# Greasy Ridge, Charged Rim: Designing a Nanobody Against an Integrase

How does a small protein hold on to a surface that is oily in one place and charged right beside it? The site studied here, on an integrase from Pseudomonas, poses that problem. Leucines offer a greasy patch that rewards close, water-excluding contact, while acidic and basic side chains crowd around it, and exposed backbone offers hydrogen bonds to whatever can reach it. A binder has to match each neighborhood with the right chemistry.

Integrases are enzymes that cut and rejoin DNA; the chain shown may be only one domain of this one.

Target, the integrase: MDVVKTLKPGKNGTKRLVEIYGDDLVAVRYRLDSKRQLSYTTVELIIERKPAPDKGINRTAQRIYQNRQTVGLRILRHETDLQRLVKSHGAKWQPARQVWLMRRGDAIKLGLSERIIEP

The binder is a nanobody, a single antibody domain that usually grips its target through three loops, CDR1, CDR2 and CDR3.

Starting nanobody: QVQLVESGGGLVQAGGSLTLSCVASGRTDSTRYMGWFRQAPGKEREFVAAILLTADYTNYADSVKGRFTISRDDAKNTVYLQMNSLKPEETAVYYCAAARNINFLYNPESALYWGQGTQVTVSS

The predicted pose of the binder on its target:
């Protein structure tokens, strides 16, 4: 069976199938079987959802995401040289929480990972 | 693994100067800090100075501020401690240390690597 046309959910002609299959519908495909002299409408469906495997690509993406997140840093009032260091690297003082806010990746580069306070 | 080798210790008169060196070799990709500690006979090991390897940051014990200077030469993987105006009470074994995190300044047990130490003796 040869695919002659593919429609995404929401295109004209897919409304009935979207109503039947909902978010499981990935595509609607029109097919031709020349040997049988028949045309077919077929659907591609999600039949199972589960968490993505913990593989190197997923770990890399998760690490990049985590390193871009803003975190709080525990820096004591008397550690003024350290306050200047983080400020010069883009940290912002947050008076309400009494912490310095910095990207996680930047804090790790400065050897401050043990000073991180999670939100 | 990182190996740390100190040099430059010796005997000096009070008010004199010495320069200590610490050469780091091996895989250093997890090390963010290097520093100096000292231990006098019968005393606990105490912090002297530290330097961040990835930015411009140094820290000194109050007792040595203004007299000691820590510096680095990245091409030689070497950290230096310039000690000026030395006092007899600064007689000790001086140790080089390397660490991942700044907290080793307050907790020497969090350092990843230690050198063998170099003796500094300040005579009166």
């Amino acid at each position: 069976m040869d695919v002659v046309k593919t429609l995404k959910p929401g295109k004209n002609g897919t409304k009935r199938l979207v109503e039947i299959y909902g978010d499981d519908l990935v595509a609607v495909r029109y097919r031709l079987d020349s040997k049988r002299q028949l045309s077919y409408t077929t659907v591609e469906l999600i039949i199972e959802r589960k968490p993505a495997p913990d593989k190197g690509i997923n770990r890399t993406a998760q690490r990049i995401y985590q390193n871009r997140q803003t975190v709080g840093l525990r820096i004591l009032r008397h550690e003024t040289d350290l306050q200047r260091l983080v400020k010069s690297h883009g940290a912002k003082w947050q008076p309400a929480r009494q912490v310095w806010l910095m990207r996680r990746g930047d804090a790790i580069k400065l050897g401050l990972s043990e000073r991180i306070i999670e939100p | 693994q990182v190996q740390l080798v100190e040099s430059g210790g010796g005997l000096v008169q009070a008010g004199g100067s010495l320069t200590l060196s610490c050469v780091a070799s091996g895989r250093t990709d997890s090390t963010r800090y290097m520093g100096w500690f000292r231990q006098a006979p019968g005393k606990e090991r105490e912090f002297v100075a530290a330097i961040l390897l990835t930015a411009d940051y140094t820290n000194y014990a109050d007792s040595v501020k203004g007299r000691f200077t820590i510096s680095r030469d990245d091409a030689k993987n070497t950290v230096y401690l310039q000690m000026n105006s030395l006092k007899p009470e600064e007689t000790a074994v001086y140790y080089c240390a390397a660490a991942r995190n700044i907290n080793f300044l307050y907790n020497p047990e969090s350092a990843l690597y230690w050198g063998q130490g170099t003796q500094v003796t300040v005579s009166s």

Residues are numbered sequentially along each chain, not by an antibody scheme. Every structure and every verdict below comes from a structure prediction model's own scoring of the interface; nothing has been tested at the bench. Each candidate is made from the best design so far, and its swaps are kept only if it is predicted to do better. At the outset, the model cannot place the starting nanobody on the target reliably, so its contacts are unknown.

## N101→L

How would binding to the target shift if the binder took on N101→L, in CDR3? It would probably weaken, so N101 stays. The model gives no dependable placement before or after the swap, so no contact can be blamed. What is certain is the change in chemistry: a polar amide that can form hydrogen bonds gives way to a purely greasy side chain. That loss of polarity may be what hurts.

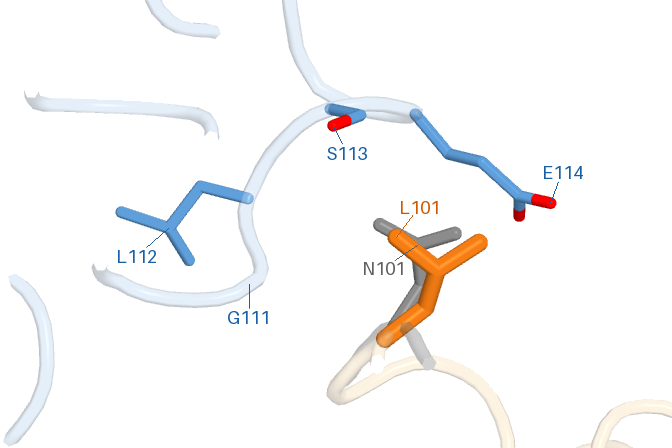
Close-up of N101→L, with the old side chain in gray, the new one in orange and target residues G111, L112, S113 and E114 in blue. In every panel, a dashed line is a polar contact in that particular model; a bond that most other predictions lack is treated as absent in the text.

## N103→Y

Does the N103→Y variant, also changed in CDR3, represent an improvement in binding to the target? No, the prediction is a regression, and N103 is retained. Tyrosine is much bulkier than asparagine and brings an aromatic ring, so size may be the trouble. With neither version placed reliably, the contacts cannot confirm it.

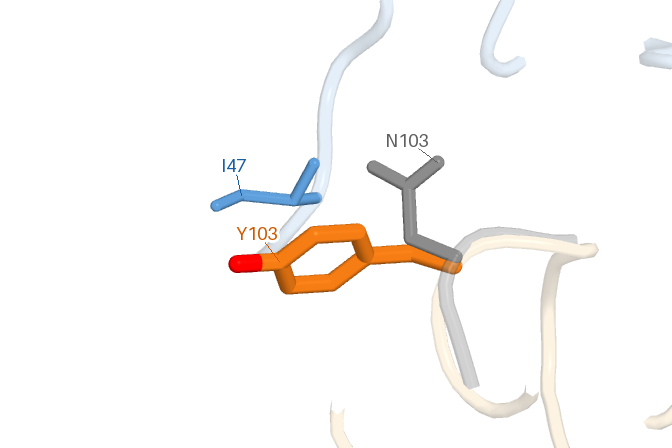
Close-up of N103→Y, with the old binder laid onto the new pose and target residue I47 drawn.

## L52→M, T58→K and I102→F

What's the likely effect of swapping L52→M and T58→K in CDR2 together with I102→F in CDR3? Likely a loss in binding, and none of the three is carried forward. Two swaps exchange one greasy side chain for another, while T58→K adds a positive charge. Since they arrive together and no trustworthy contacts are available, the predicted loss cannot be assigned to any one of them.

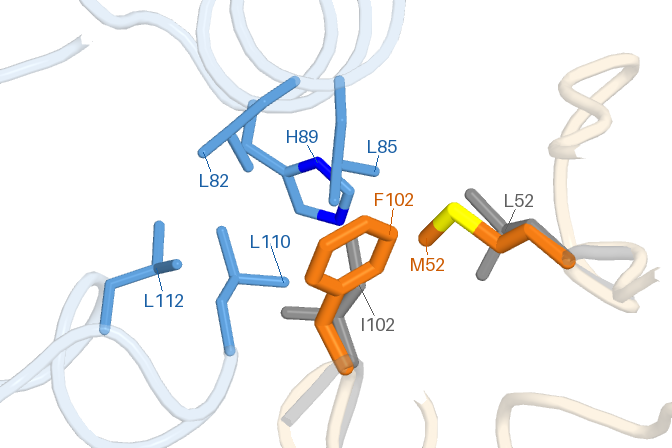
Close-up of I102→F and L52→M, with the old binder laid onto the new pose and target residues L82, L85, H89, L110 and L112 drawn.

## L53→W

How would binding shift if the binder took on L53→W, in CDR2? It would probably weaken, and L53 remains. Tryptophan is greasy like leucine but far larger, so it may simply be too big for its surroundings. The model's placement is too uncertain to show what those surroundings are.

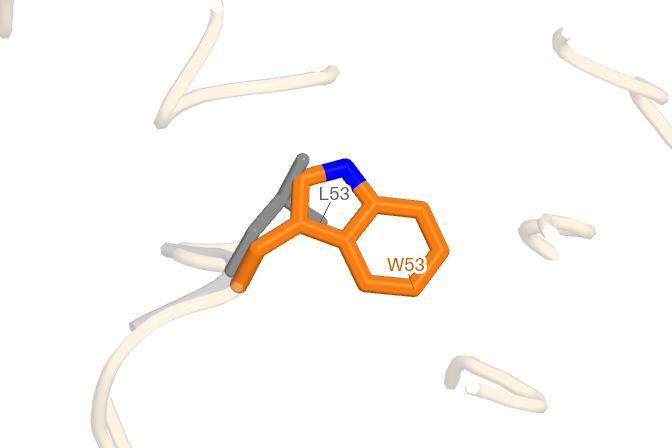
Close-up of L53→W, with the old binder laid onto the new pose and no target residue close enough to be drawn.

## Y106→L

Does the Y106→L variant, altered in CDR3, represent an improvement in binding? No, it is a predicted regression, so the best design so far keeps Y106. Leucine has neither tyrosine's aromatic ring nor its hydroxyl, and losing one or both may matter. Again, no reliable contacts exist to tell which.

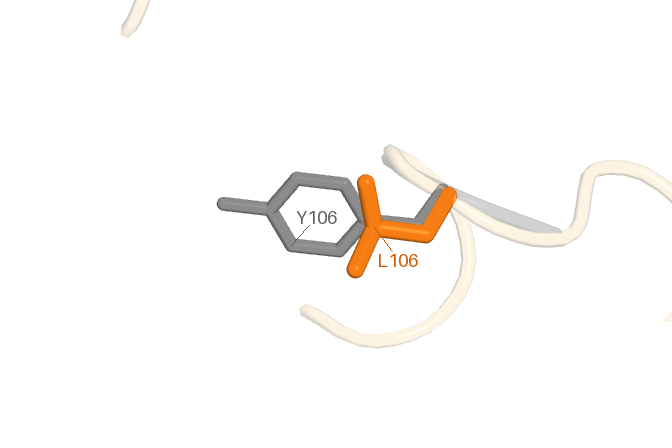
Close-up of Y106→L, with the old binder laid onto the new pose and no target residue close enough to be drawn.

## Y57→F

What's the likely effect of Y57→F, in CDR2? Likely a gain in binding, and F57 joins the best design so far. The swap removes only a hydroxyl and keeps the ring. The contacts of Y57 are unknown, but F57 is now modelled against the target's D81, L82 and L85. A ring without a polar group plausibly suits the two leucines better.

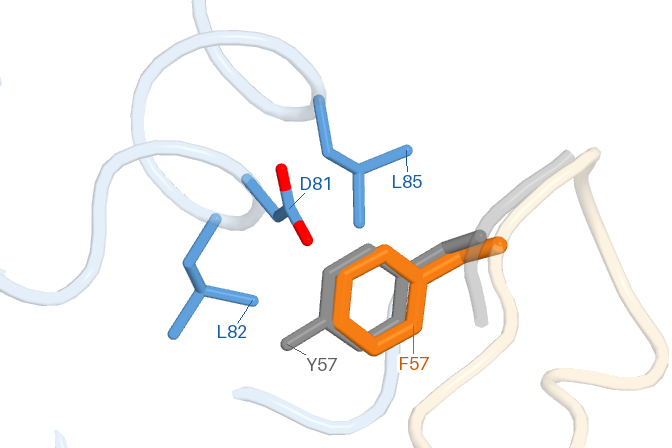
Close-up of Y57→F, with target residues D81, L82 and L85 drawn.

## T54→I, D56→S and N103→H

How would binding shift if the binder took on T54→I and D56→S in CDR2, plus N103→H in CDR3? It would probably weaken, and by a large margin; all three swaps are dropped.

In the best design so far, the side chain of T54 hydrogen-bonds to the backbone of the target's K109 and rests against that residue. N103 hydrogen-bonds to the target's E114 and R115, while D56 only skims L85. The variant has no dependable pose to compare. Isoleucine cannot replace threonine's side-chain hydrogen bond, which may contribute, but the three swaps cannot be separated.

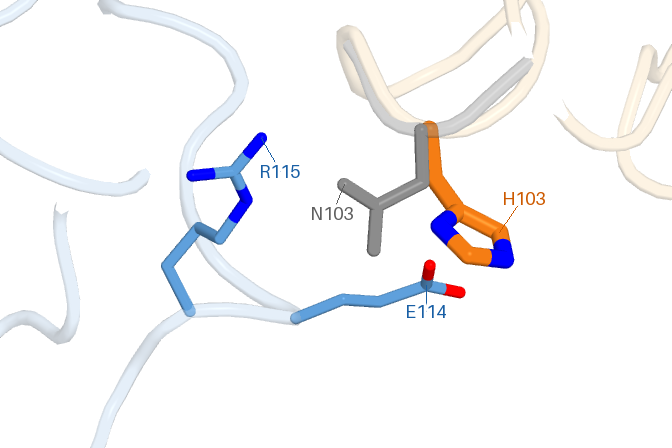
Close-up of N103→H, with the variant laid onto the earlier design's pose and target residues E114 and R115 drawn.

## D56→Q

Does the D56→Q variant, a single change in CDR2, represent an improvement in binding? No, the prediction is a large regression, and D56 stays. This is surprising, because D56 makes only marginal contact with the target's L85, and the contacts do not explain such a drop. Glutamine is longer and lacks aspartate's negative charge; either difference might matter, perhaps within the binder itself. With Q56 the model loses its reliable placement.

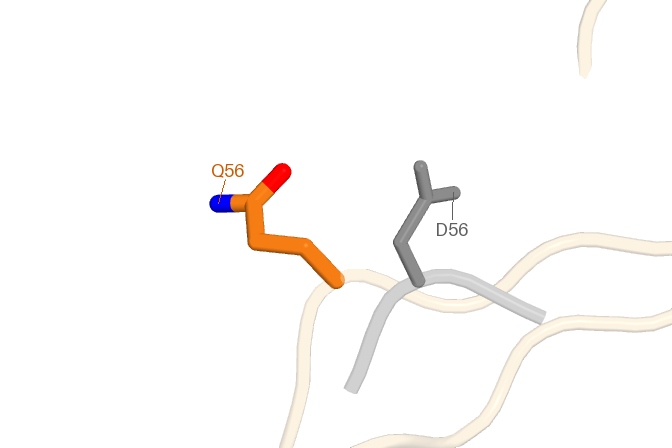
Close-up of D56→Q, with no target residue close enough to be drawn.

## N101→D

What's the likely effect of N101→D, in CDR3? Likely a gain in binding, and a large one, so D101 is carried forward.

Before the swap, the side chain of N101 hydrogen-bonds to the backbone of the target's G111 and to S113, and it lies against E114. Afterward, D101 hydrogen-bonds to the backbone of S113 and E114 and still lies against E114. Its neighbor in the binder, I102, also gains contact with the target's L112. There is a cost: D101 and E114 are both negative and sit close together. The inference is that a charged carboxylate's strong hydrogen bonds more than repay that repulsion.

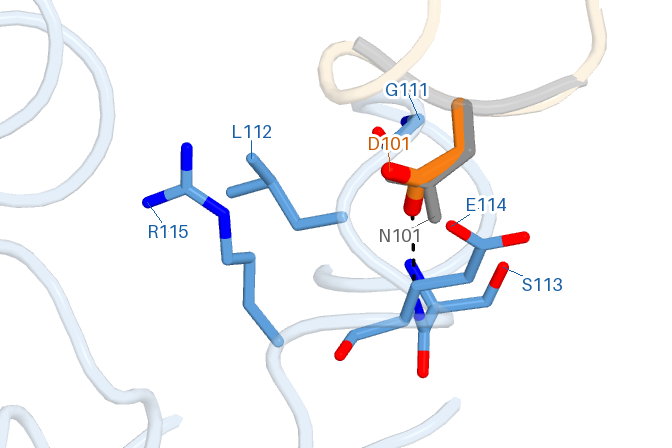
Close-up of N101→D, with target residues G111, L112, S113, E114 and R115 drawn.

## T58→Q

How would binding shift if the binder took on T58→Q, in CDR2? It would probably not shift, so the swap is not adopted and T58 remains. Both threonine and glutamine are polar and uncharged, and both only graze the target's D81. A side chain at the margin of the interface probably has little to gain or lose from such a change.

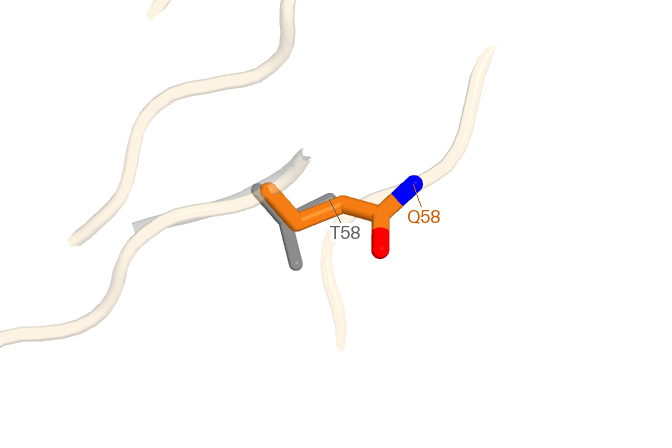
Close-up of T58→Q, with no target residue close enough to be drawn.

## F57→V

Does the F57→V variant, changed in CDR2, represent an improvement in binding? No, it is a large predicted regression, and F57 is kept. F57 covers the target's D81, L82 and L85; with V57, the model no longer finds a placement it trusts. Valine is greasy too, but it is smaller and has no ring, so it probably covers the leucines less well.

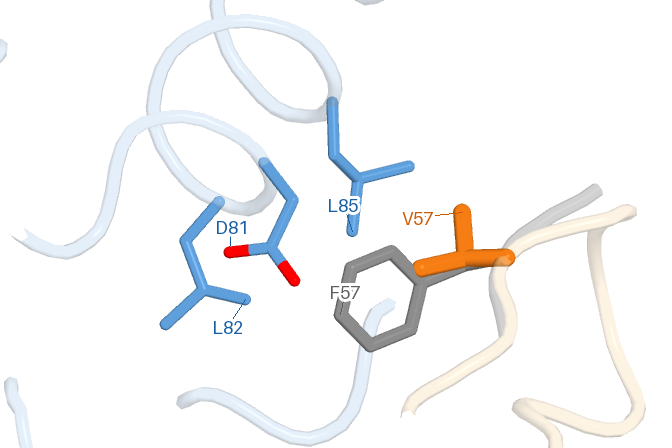
Close-up of F57→V, with the variant laid onto the earlier design's pose and target residues D81, L82 and L85 drawn.

## L52→F

What's the likely effect of L52→F, in CDR2? Likely a loss in binding, and a large one; L52 stays. Leucine here nestles against two target leucines, L85 and L110. Phenylalanine is also greasy, so polarity is not the issue. Its bulkier, flat ring may not fit the space that leucine fills, though the variant has no reliable pose to show this.

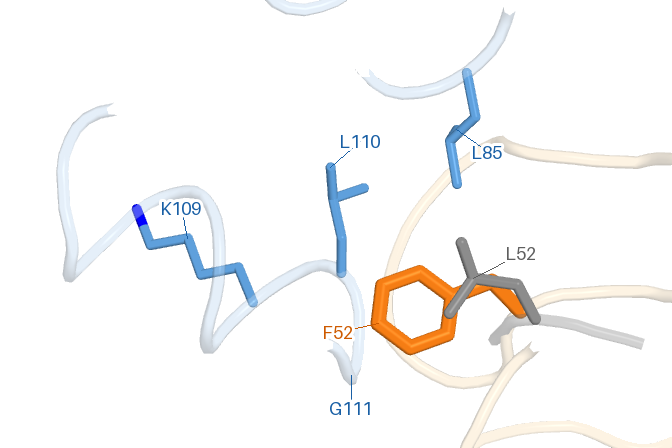
Close-up of L52→F, with target residues L85, K109, L110 and G111 drawn.

## L52→F, D101→F and I102→T

How would binding shift if the binder combined L52→F in CDR2 with D101→F and I102→T in CDR3? It would probably weaken severely, and none of these swaps is kept.

L52 touches the target's L85 and L110. D101 supplies the hydrogen bonds to the backbone of S113 and E114. I102 lies against L82, L112 and R115, while its backbone hydrogen-bonds to the backbone of G111. The variant has no dependable contacts. L52→F alone is already predicted to be very costly, so this result cannot show how much the CDR3 swaps add, even though they trade away a charge and a greasy side chain.

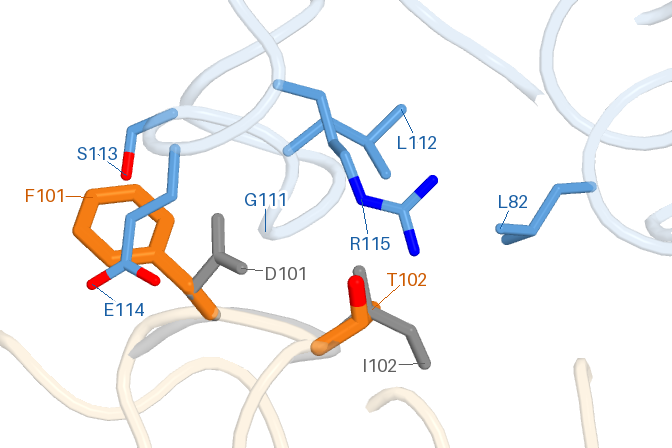
Close-up of I102→T and D101→F, with the variant laid onto the earlier design's pose and target residues L82, G111, L112, S113, E114 and R115 drawn.

## R32→K, L105→V and S110→K

Does the variant with R32→K in CDR1 and L105→V and S110→K in CDR3 represent an improvement in binding? Yes, a predicted improvement, and all three swaps enter the best design so far.

R32 rests on the target's K109 and G111, and its side chain hydrogen-bonds to the backbone of I108. K32 keeps the packing and touches I108 too, but loses that hydrogen bond. Position 105 has no steady contact with the target either way. S110 has none either, whereas K110 lies against E114 and forms a salt bridge with it. That pairing of opposite charges is a plausible source of the gain, but no candidate tests it alone.

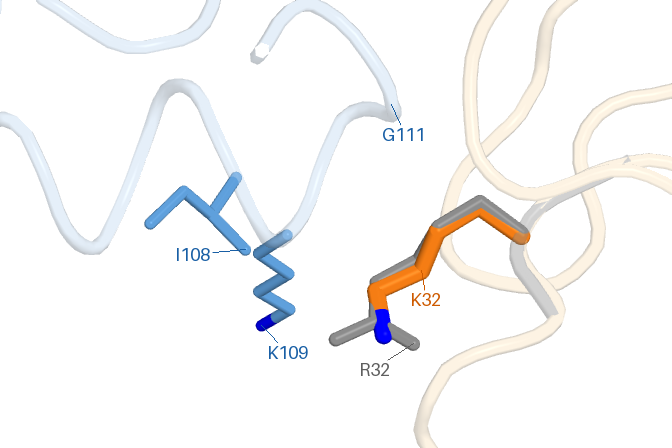
Close-up of R32→K, with target residues I108, K109 and G111 drawn.

## L52→R

What's the likely effect of L52→R, in CDR2? Likely a large loss in binding, so L52 remains. The swap replaces a greasy side chain resting on the target's L85 and L110 with a long, positively charged one. Leucines offer nothing to balance that charge, which probably explains the drop. The model finds no trustworthy pose for R52.

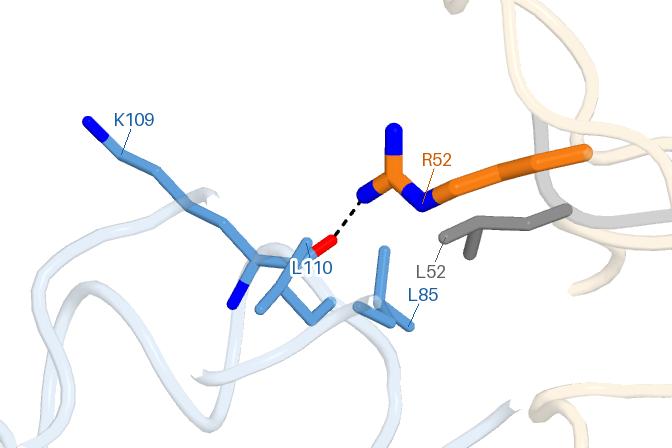
Close-up of L52→R, with target residues L85, K109 and L110 drawn.

## F57→R

How would binding shift if the binder took on F57→R, in CDR2? It would probably weaken, again by a large margin, and F57 is retained. One might hope that arginine would pair with the target's D81, but F57 also covers L82 and L85. Giving up that greasy ring probably costs more than a possible charge pairing returns. No reliable pose shows whether the pairing forms.

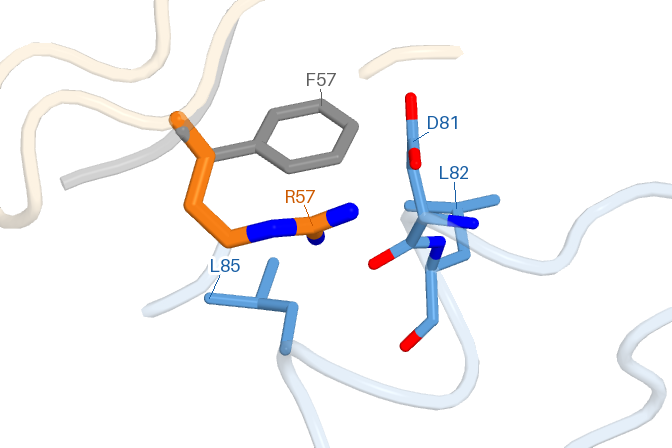
Close-up of F57→R, with the variant laid onto the earlier design's pose and target residues D81, L82 and L85 drawn.

## The design that emerges

The overall best is the design carrying R32→K, Y57→F, N101→D, L105→V and S110→K. It is predicted to bind far better than the starting nanobody, and the model is moderately confident in its interface.

Final nanobody: QVQLVESGGGLVQAGGSLTLSCVASGRTDSTKYMGWFRQAPGKEREFVAAILLTADFTNYADSVKGRFTISRDDAKNTVYLQMNSLKPEETAVYYCAAARDINFVYNPEKALYWGQGTQVTVSS

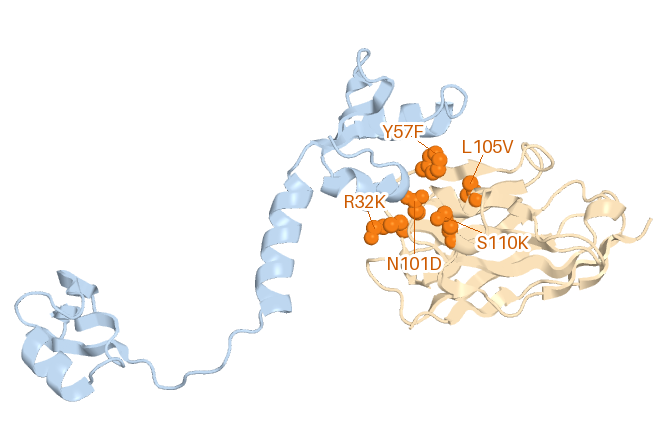
The whole final complex, with the target in pale blue, the binder in pale orange and the side chains that differ from the start as orange spheres.

## What this target wants from a binder

The predictions favor a greasy center in CDR2. Position 57 wants an aromatic ring without a hydroxyl, to cover the target's L82 and L85 beside D81; tyrosine, valine and arginine all fare worse. Position 52 wants leucine against L85 and L110. Phenylalanine and arginine are predicted to be very costly there, while methionine was tried only alongside other swaps, so its own effect is unknown.

In CDR3, position 101 favors aspartate, which reaches the backbone of S113 and E114. Asparagine is predicted to be weaker, and leucine weaker still. I102 adds greasy contact with L82 and L112, but its replacements were never tested alone. N103 hydrogen-bonds to E114 and R115, and tyrosine is a poor substitute. Y106 hydrogen-bonds to E79, which leucine cannot do through its side chain. A lysine at 110 looks promising opposite E114, though its share of the gain is unproven.

Around these, Y33 hydrogen-bonds to the backbone of L110 and T54 to that of K109, so both are sensible to keep. K32 packs beside them, but its advantage over arginine is not isolated. D56 also deserves caution: glutamine is predicted to be very harmful there, for reasons the contacts do not reveal. Position 58 tolerates glutamine without any predicted benefit.

The broad lesson is to match each neighborhood: well-fitted greasy side chains over the leucines, polar or charged ones where the backbone and E114 can answer them. What the predictions advise against is placing a charge on the leucine patch, or assuming that any greasy side chain will fit it.